Designing a minibinder for glutathione peroxidase

The target is glutathione peroxidase: MSEFYKLSPKDKKGEPFPFSQLEGKVVLIVNVASKCGFTPQYEELEALYKKYKDQGLVVLGFPCNQFGSQEPGSDEEIGQFCQLNYGVSFPVLKKVDVNGGNADPVYEYLKSQKSGLLGFRGIKWNFEKFLVDKKGVVQQRYSSLTKPSSLDSAIADLLKA

The starting minibinder is: QSYEEMDPEEKYLYDMYLLLMRDMKNVIESTPPGSEAMLDQLEGLIMLMIELHKMMKAYYASR

Structure prediction before any mutation:
Amino acid sequence: MSEFYKLSPKDKKGEPFPFSQLEGKVVLIVNVASKCGFTPQYEELEALYKKYKDQGLVVLGFPCNQFGSQEPGSDEEIGQFCQLNYGVSFPVLKKVDVNGGNADPVYEYLKSQKSGLLGFRGIKWNFEKFLVDKKGVVQQRYSSLTKPSSLDSAIADLLKA
Amino acid sequence: QSYEEMDPEEKYLYDMYLLLMRDMKNVIESTPPGSEAMLDQLEGLIMLMIELHKMMKAYYASR
Repeated sequence: MSEFYKLSPKDKKGEPFPFSQLEGKVVLIVNVASKCGFTPQYEELEALYKKYKDQGLVVLGFPCNQFGSQEPGSDEEIGQFCQLNYGVSFPVLKKVDVNGGNADPVYEYLKSQKSGLLGFRGIKWNFEKFLVDKKGVVQQRYSSLTKPSSLDSAIADLLKA
Repeated sequence: QSYEEMDPEEKYLYDMYLLLMRDMKNVIESTPPGSEAMLDQLEGLIMLMIELHKMMKAYYASR
């Protein structure tokens, strides 16, 4: 069993969200912030989720306040904001750190599996994306500058595998 | 050439350039000078600026 499926972050209510339930799914993981200039990406993430959820796509949003302090709200406020402003129906989980000594184990794992540009391991900014295949293997990492809509073919390919 | 005359890809590149510059300014102004928080965040933004620059060069080369 992949180490990915042994991970268990928390949902916005502080309850376990065990990744063992994701076995056989394609998973798109994104660190998010409600007060940054990249928040229009929520709409495209929702569109991908709606398009592929019945084929086995899961989208997970991890709120993070480490980049410009752009996600200061409580977990409940963050969840309500995403739903009300962008109609987000995919899980938005408990706020985490993604870099540094207190980084969530999910992000320590993701960073260990895929480096960013020029081998830079750290998460660079809000809305960095990790695409994980049906066997829990991290296949791709995308920067904040990559629009979610441009991931469509990669998601489709992994769903067919 | 005005912003309104840019196609969507050109507008995106310019909007991202201005957004990253604003974010860099905000980090400098909101973190203690020379702190790990300031330096780490700026490093991430600098890496994004390099990526954006390559995207802009590719866009104008193909035009």

All structures and binding effects here are model predictions, and experiments might show something different.

What does D40->N do to the starting design, our initial parent? D40, in the binder's second helix, has no steady contact with the target.

Prediction: The replacement is computed to be neutral, and the parent stays. N40 makes no steady contact either, so this charge probably matters little to the interface.

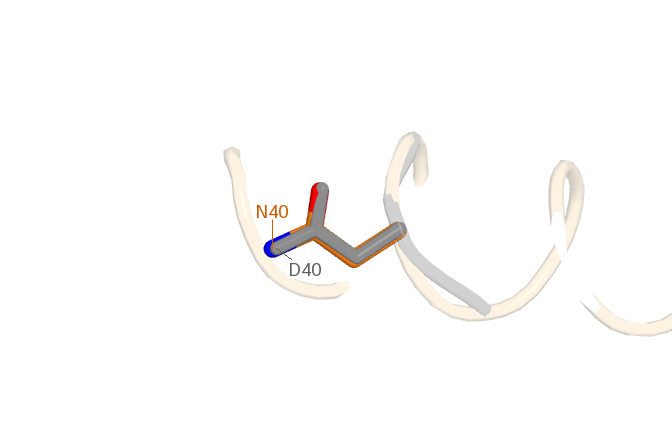
D40->N, with no target residue near enough to draw; close-ups show old side chains in gray, new ones in orange and target residues in blue. Throughout, dashed lines are the polar contacts of just the one model drawn; the text follows the consensus of the predictions, so the two can differ.

How does Y12->I/M16->L/E43->M/L45->V fare? In the binder's first helix, Y12 hydrogen-bonds to the backbone of target L145 and lies against K147, while M16 touches target F38 and L145. In the second, E43 meets target F120 and L45 meets target W125.

Prediction: This variant is expected to reduce affinity and is set aside. L16 and V45 keep their partners, but I12 and M43 have no steady ones, and several other contacts shift. Losing the tyrosine's hydrogen bond is a plausible cost, though the replacements cannot be judged separately.

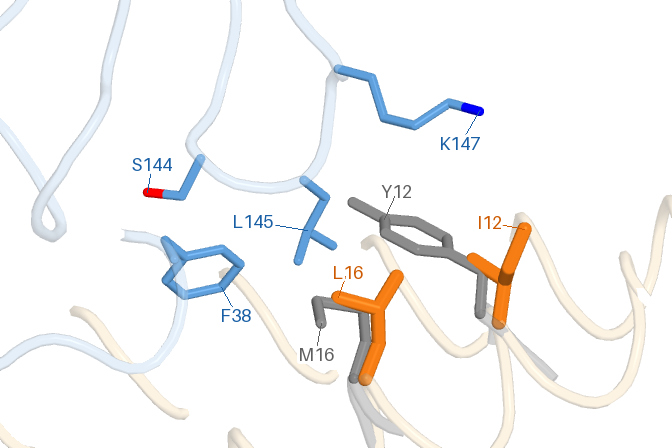
M16->L and Y12->I with target F38, S144, L145 and K147.

What about E51->W? Binder E51, in the second helix, hydrogen-bonds to target S143 and rests against L145.

Prediction: The change is computed to be unfavorable, so E51 stays. W51 touches target L117 and L145 but loses the hydrogen bond, and binder L48 slips off target K124. The extra nonpolar surface apparently cannot make up for the carboxylate.

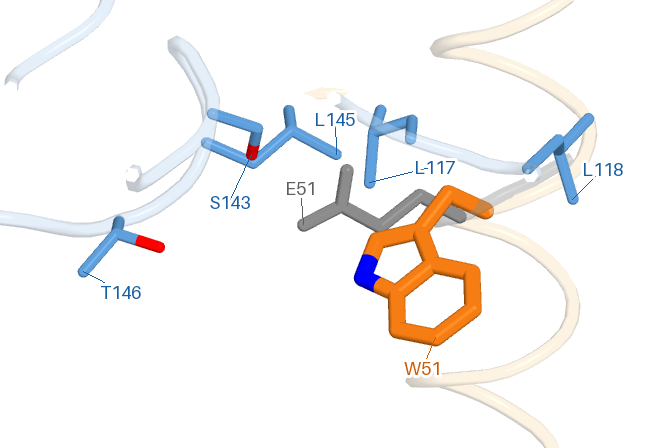
E51->W with target L117, L118, S143, L145 and T146.

What happens with Q41->W? Binder Q41, also in the second helix, hydrogen-bonds to the backbone of target G68 and touches W125.

Prediction: Affinity is expected to fall, and the parent is kept. W41 bonds to the backbone of target Q66 and spreads over Q66, F67, G68 and W125. However, binder V27, E43 and L48 lose contacts, suggesting that the large ring fits at the expense of the surrounding interface.

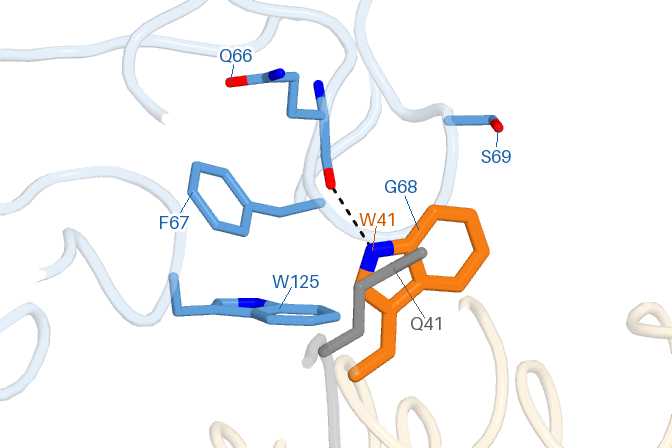
Q41->W with target Q66, F67, G68, S69 and W125.

How does the binder respond to K11->Q/D23->E/S30->K/L39->K? Of these, only D23 in the first helix steadily engages the target, hydrogen-bonding to Q70 and W125 and lying against the latter's ring.

Prediction: The combination is expected to enhance affinity and becomes the parent. E23 keeps the bond to target Q70 and the packing on W125, but not the bond to W125. Binder L20 leaves target F38, and the other new residues make no steady contacts. The contacts do not explain the gain. Glutamate suits helices better than aspartate, which might help, but no single replacement can be credited.

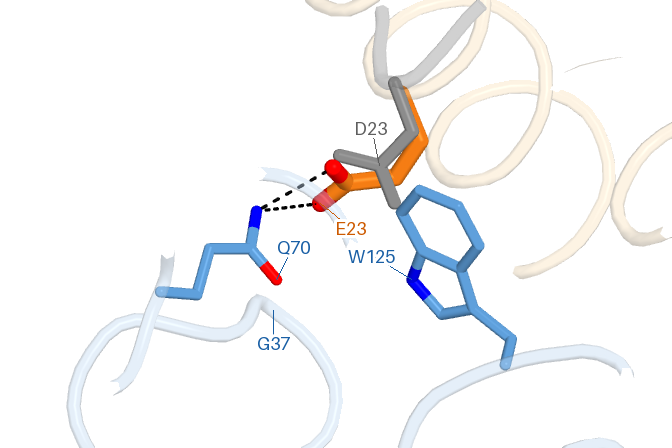
D23->E with target G37, Q70 and W125.

What does K54->M bring? Binder K54, in the second helix, only grazes target L117.

Prediction: This replacement is computed to be favorable and is carried into the new parent. M54 settles against target L117, while binder I50 gives up its contact there. A flexible, nonpolar side chain is probably a better neighbor for leucine than a charged lysine.

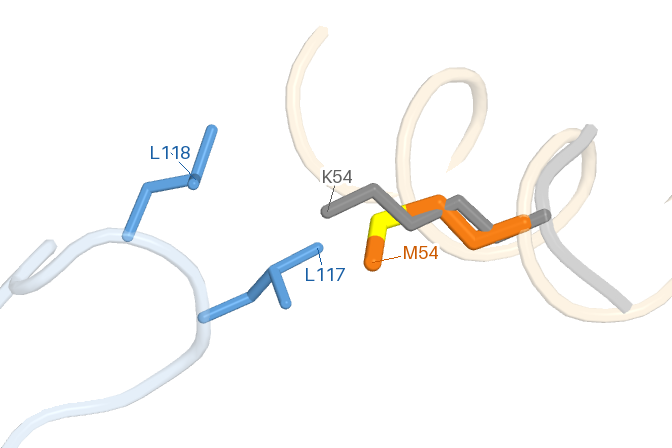
K54->M with target L117 and L118.

What follows from E23->M/G44->Q/M47->L/I50->M? Binder E23 engages target Q70 and W125, and M47, in the second helix, lies among target L117, L118, F120 and K124. Binder G44 just brushes target K124, as I50 does L117 and L118.

Prediction: A large reduction in affinity is expected, and the variant is dropped. M23 touches target F38 and W125 but loses the bond to Q70. L47 no longer reaches target L117 or L118, Q44 meets F67 and K124, and M50 stays peripheral. The lost bond, thinner packing and added bulk at binder position 44 could all contribute.

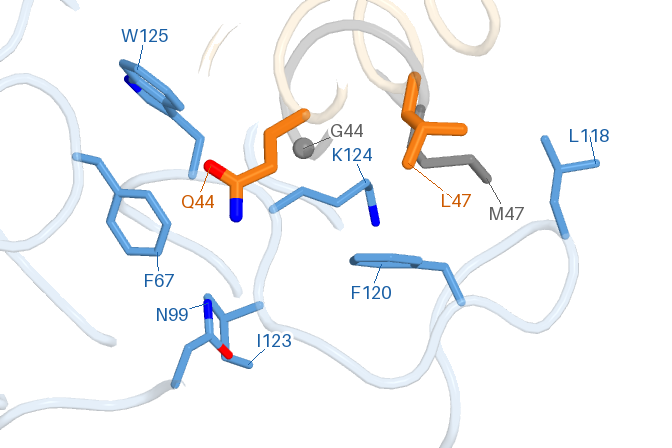
M47->L and G44->Q with target F67, L118, F120, K124 and W125.

How does Q41->I compare with the parent? Binder Q41 still bonds to the backbone of target G68 beside W125.

Prediction: Isoleucine is computed to be unfavorable and is not kept. It touches target W125 but has no side-chain group for hydrogen bonding, and binder L20 returning to target F38 does not compensate. Since tryptophan also lost the G68 bond, that particular link seems to matter.

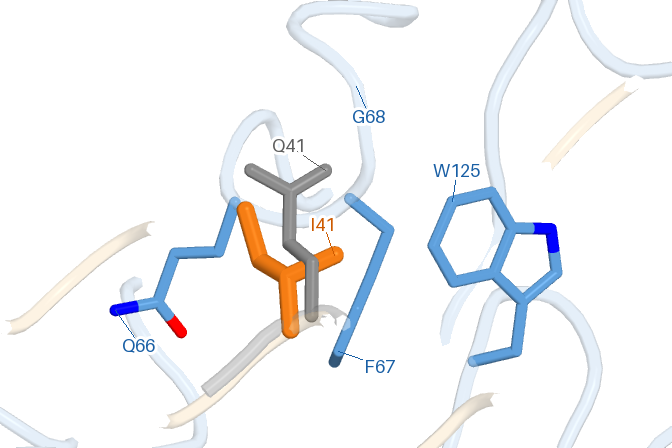
Q41->I with target Q66, F67, G68 and W125.

What is the effect of Y12->F/M47->L/L48->M/L52->Q? Binder Y12 engages target L145 and K147, and M47 spans target L117, L118, F120 and K124. Binder L48 sits against target K124, W125 and L145, while L52 skims L145.

Prediction: The set is computed to be strongly unfavorable, leaving the parent in place. F12 retains target K147 but lacks the hydroxyl that bonded to L145. M48 also loses target L145, L47 loses L117 and L118, and Q52 remains marginal. A looser hold on these target leucines is a likely cause.

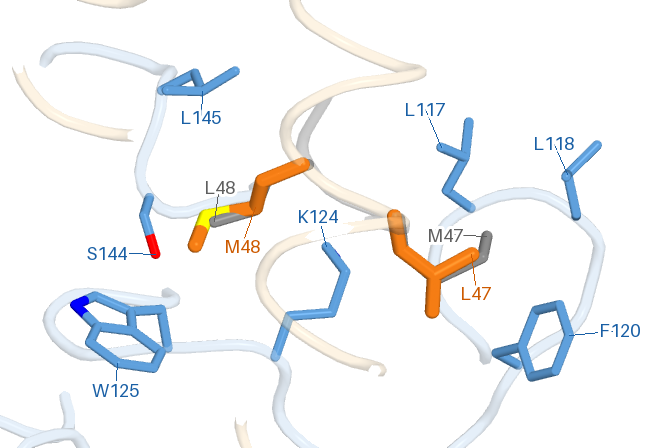
M47->L and L48->M with target L117, L118, F120, K124, W125 and L145.

Where does E23->L/M47->L/L48->I/E51->K lead? Binder E23 and E51 hydrogen-bond to target Q70 and S143, respectively, and binder M47 and L48 both touch target K124 and nearby nonpolar residues.

Prediction: It is expected to reduce affinity sharply and is discarded. L23 and K51 still pack against the target, but both hydrogen bonds vanish. I48 gains target L117 as binder L47 and M54 lose it. Placing a positive charge near target K124 may add to the cost.

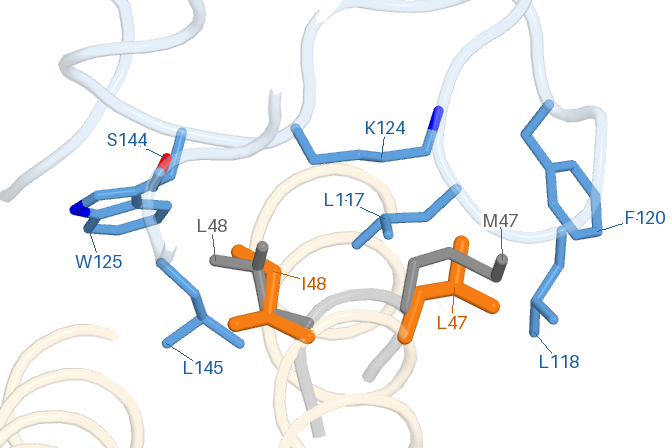
L48->I and M47->L with target L117, L118, F120, K124, W125 and L145.

What about E51->Q, which swaps an acid for an amide? In this parent, binder E51 touches target L117 and L145 and bonds to S143.

Prediction: Reduced affinity is expected, so the glutamate remains. Q51 preserves those interactions, although binder L48 shifts from target K124 to S144 and binder M54 leaves target L117. Because the shape is so similar, the negative charge itself appears useful, perhaps through attraction to target K124.

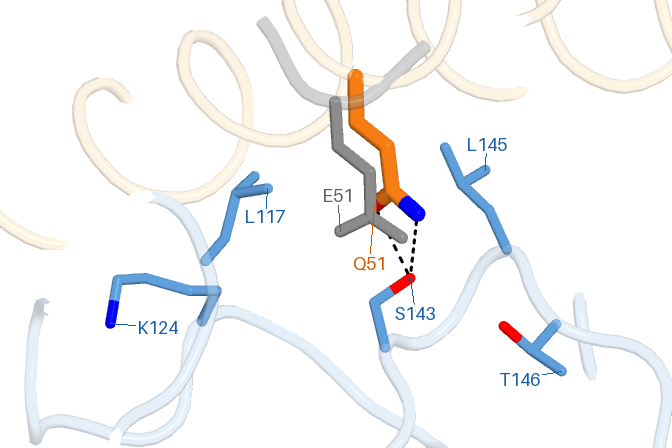
E51->Q with target L117, K124, S143, L145 and T146.

And E51->M? This puts a nonpolar chain where the binder's glutamate bonds to target S143 and touches L117 and L145.

Prediction: The replacement is computed to be highly unfavorable and is not adopted. M51 touches the same residues without a hydrogen bond, and binder M47, L48 and M54 lose contacts. Giving up both charge and bond may explain why it costs more than glutamine, though bulkier tryptophan lacked both and cost less in an earlier parent.

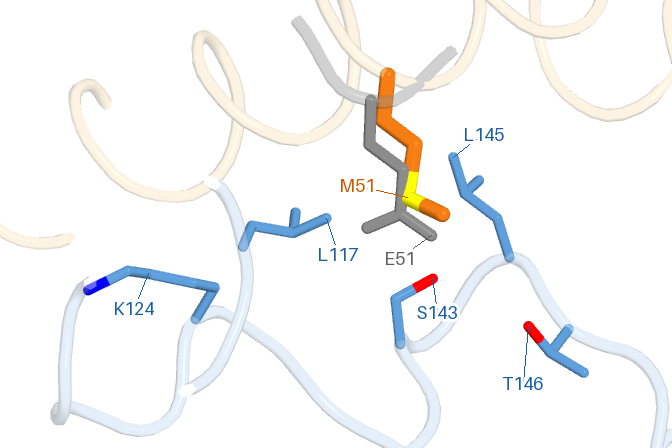
E51->M with target L117, K124, S143, L145 and T146.

What does L52->P do? Binder L52, within the second helix, has only a glancing contact with target L145.

Prediction: Affinity is expected to drop steeply, and the parent stands. P52 does pack against target L145, but binder M54 and M55 lose target L117 and L145, respectively. Proline cannot donate a backbone hydrogen bond, so it probably distorts the helix that positions those methionines.

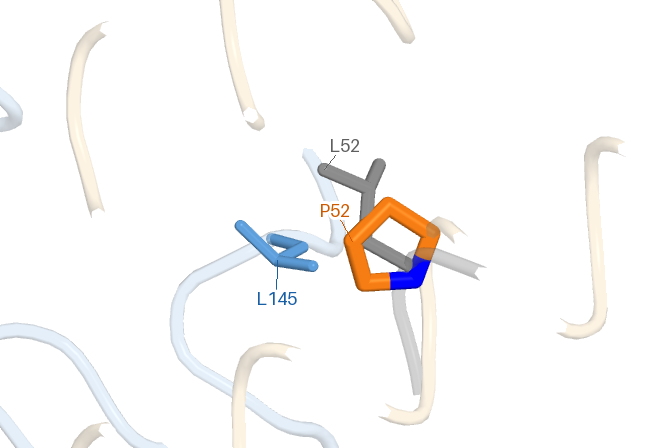
L52->P with target L145.

How does Y12->M/E23->F/L45->F/M47->Y turn out? Binder Y12 and E23 bond to target L145 and Q70, L45 touches target W125, and M47 sits by target L117, L118, F120 and K124.

Prediction: This variant is computed to be very unfavorable and goes no further. It has no reliable modelled binding position, so its contacts cannot be read. Removing hydrogen-bonding groups while crowding in aromatic rings may be responsible.

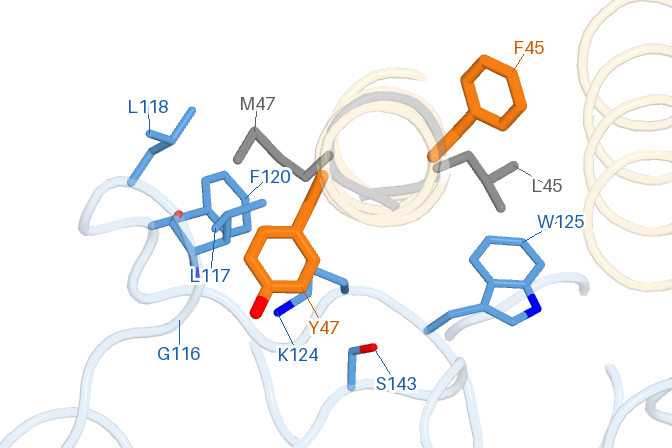
M47->Y and L45->F laid onto the parent's pose, with target L117, L118, F120, K124 and W125.

What about E43->M on its own? In this parent, binder E43 is hardly in contact with target F120.

Prediction: Essentially no change in affinity is expected, and the parent is retained. M43 now rests on target F120, but a contact at the rim of the interface seems to add little.

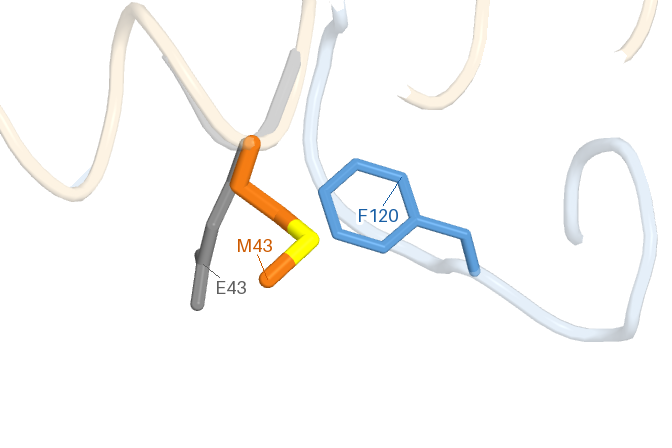
E43->M with target F120.

What comes of Y12->L/G44->Y/L45->R/M54->H? Binder Y12 engages target L145 and K147, G44 grazes target K124, L45 touches target W125, and M54 touches target L117.

Prediction: A major loss of affinity is expected, so the parent holds. The variant cannot be placed on the target with confidence. Possible causes include a ring where glycine left room, polar groups at nonpolar contacts, and the missing Y12 bond.

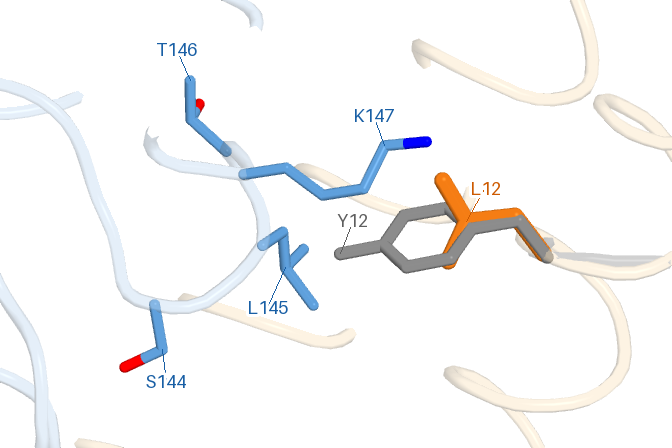
Y12->L laid onto the parent's pose, with target S144, L145, T146 and K147.

How does L19->F/G44->N/L48->A/E51->Y perform? Binder L19, in the first helix, lies against target G37 and F38, and G44 is close to target K124. Binder L48 touches target K124, W125 and L145, and E51 bonds to target S143.

Prediction: These replacements are computed to be strongly unfavorable together and are not kept. Their placement on the target is too uncertain to assign contacts. Alanine probably leaves a gap where L48 sat, and tyrosine removes the charge at binder position 51.

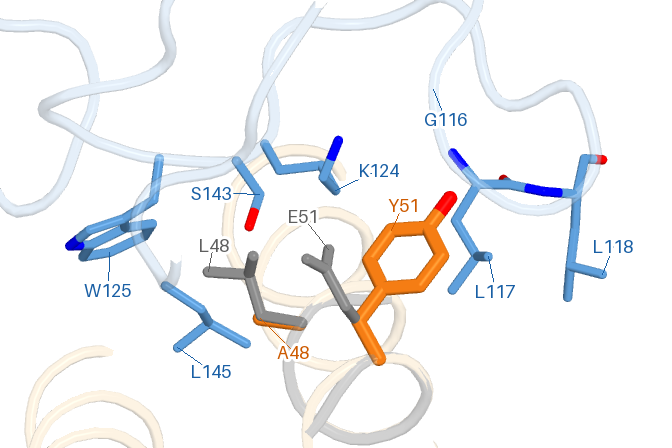
E51->Y and L48->A laid onto the parent's pose, with target L117, K124, W125, S143 and L145.

The best design carries K11->Q/D23->E/S30->K/L39->K/K54->M. It is expected to enhance affinity greatly over the start, and its interface is modelled with confidence.

Its sequence is: QSYEEMDPEEQYLYDMYLLLMREMKNVIEKTPPGSEAMKDQLEGLIMLMIELHMMMKAYYASR

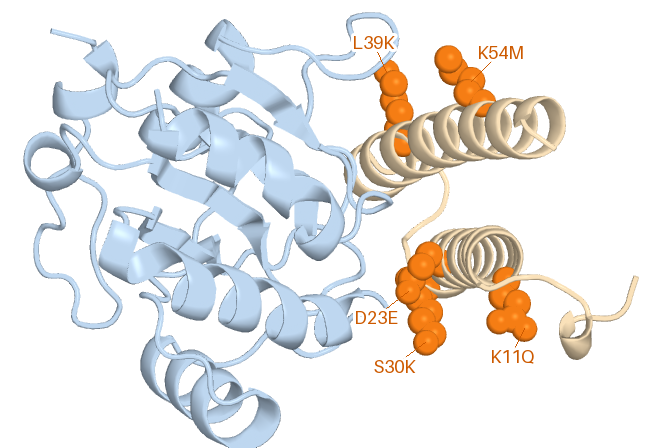
The final complex, with the target pale blue, the binder pale orange and side chains that differ from the start as orange spheres.

The predictions favor a binder that covers this target's nonpolar patches while keeping well-placed polar anchors. Binder M16 and L19 cover target F38, V27 and L45 meet target W125, and L48 bridges target W125 and L145, with M55 also on L145. Flexible methionines suit the patch around target L117: the benefit of binder M54 is shown in isolation, whereas M47 was only replaced in groups.

Among the binder's anchors, single replacements support an acid at 51, facing target S143, and glutamine at 41, bonding to the backbone of target G68. Grouped replacements more tentatively favor tyrosine at 12 for the backbone of target L145, an acid at 23 for target Q70, and glycine at 44. Binder positions 40 and 43 tolerate the single replacements tried. The predictions argue against trading anchors for nonpolar bulk, neutralizing E51, or putting proline inside the second helix.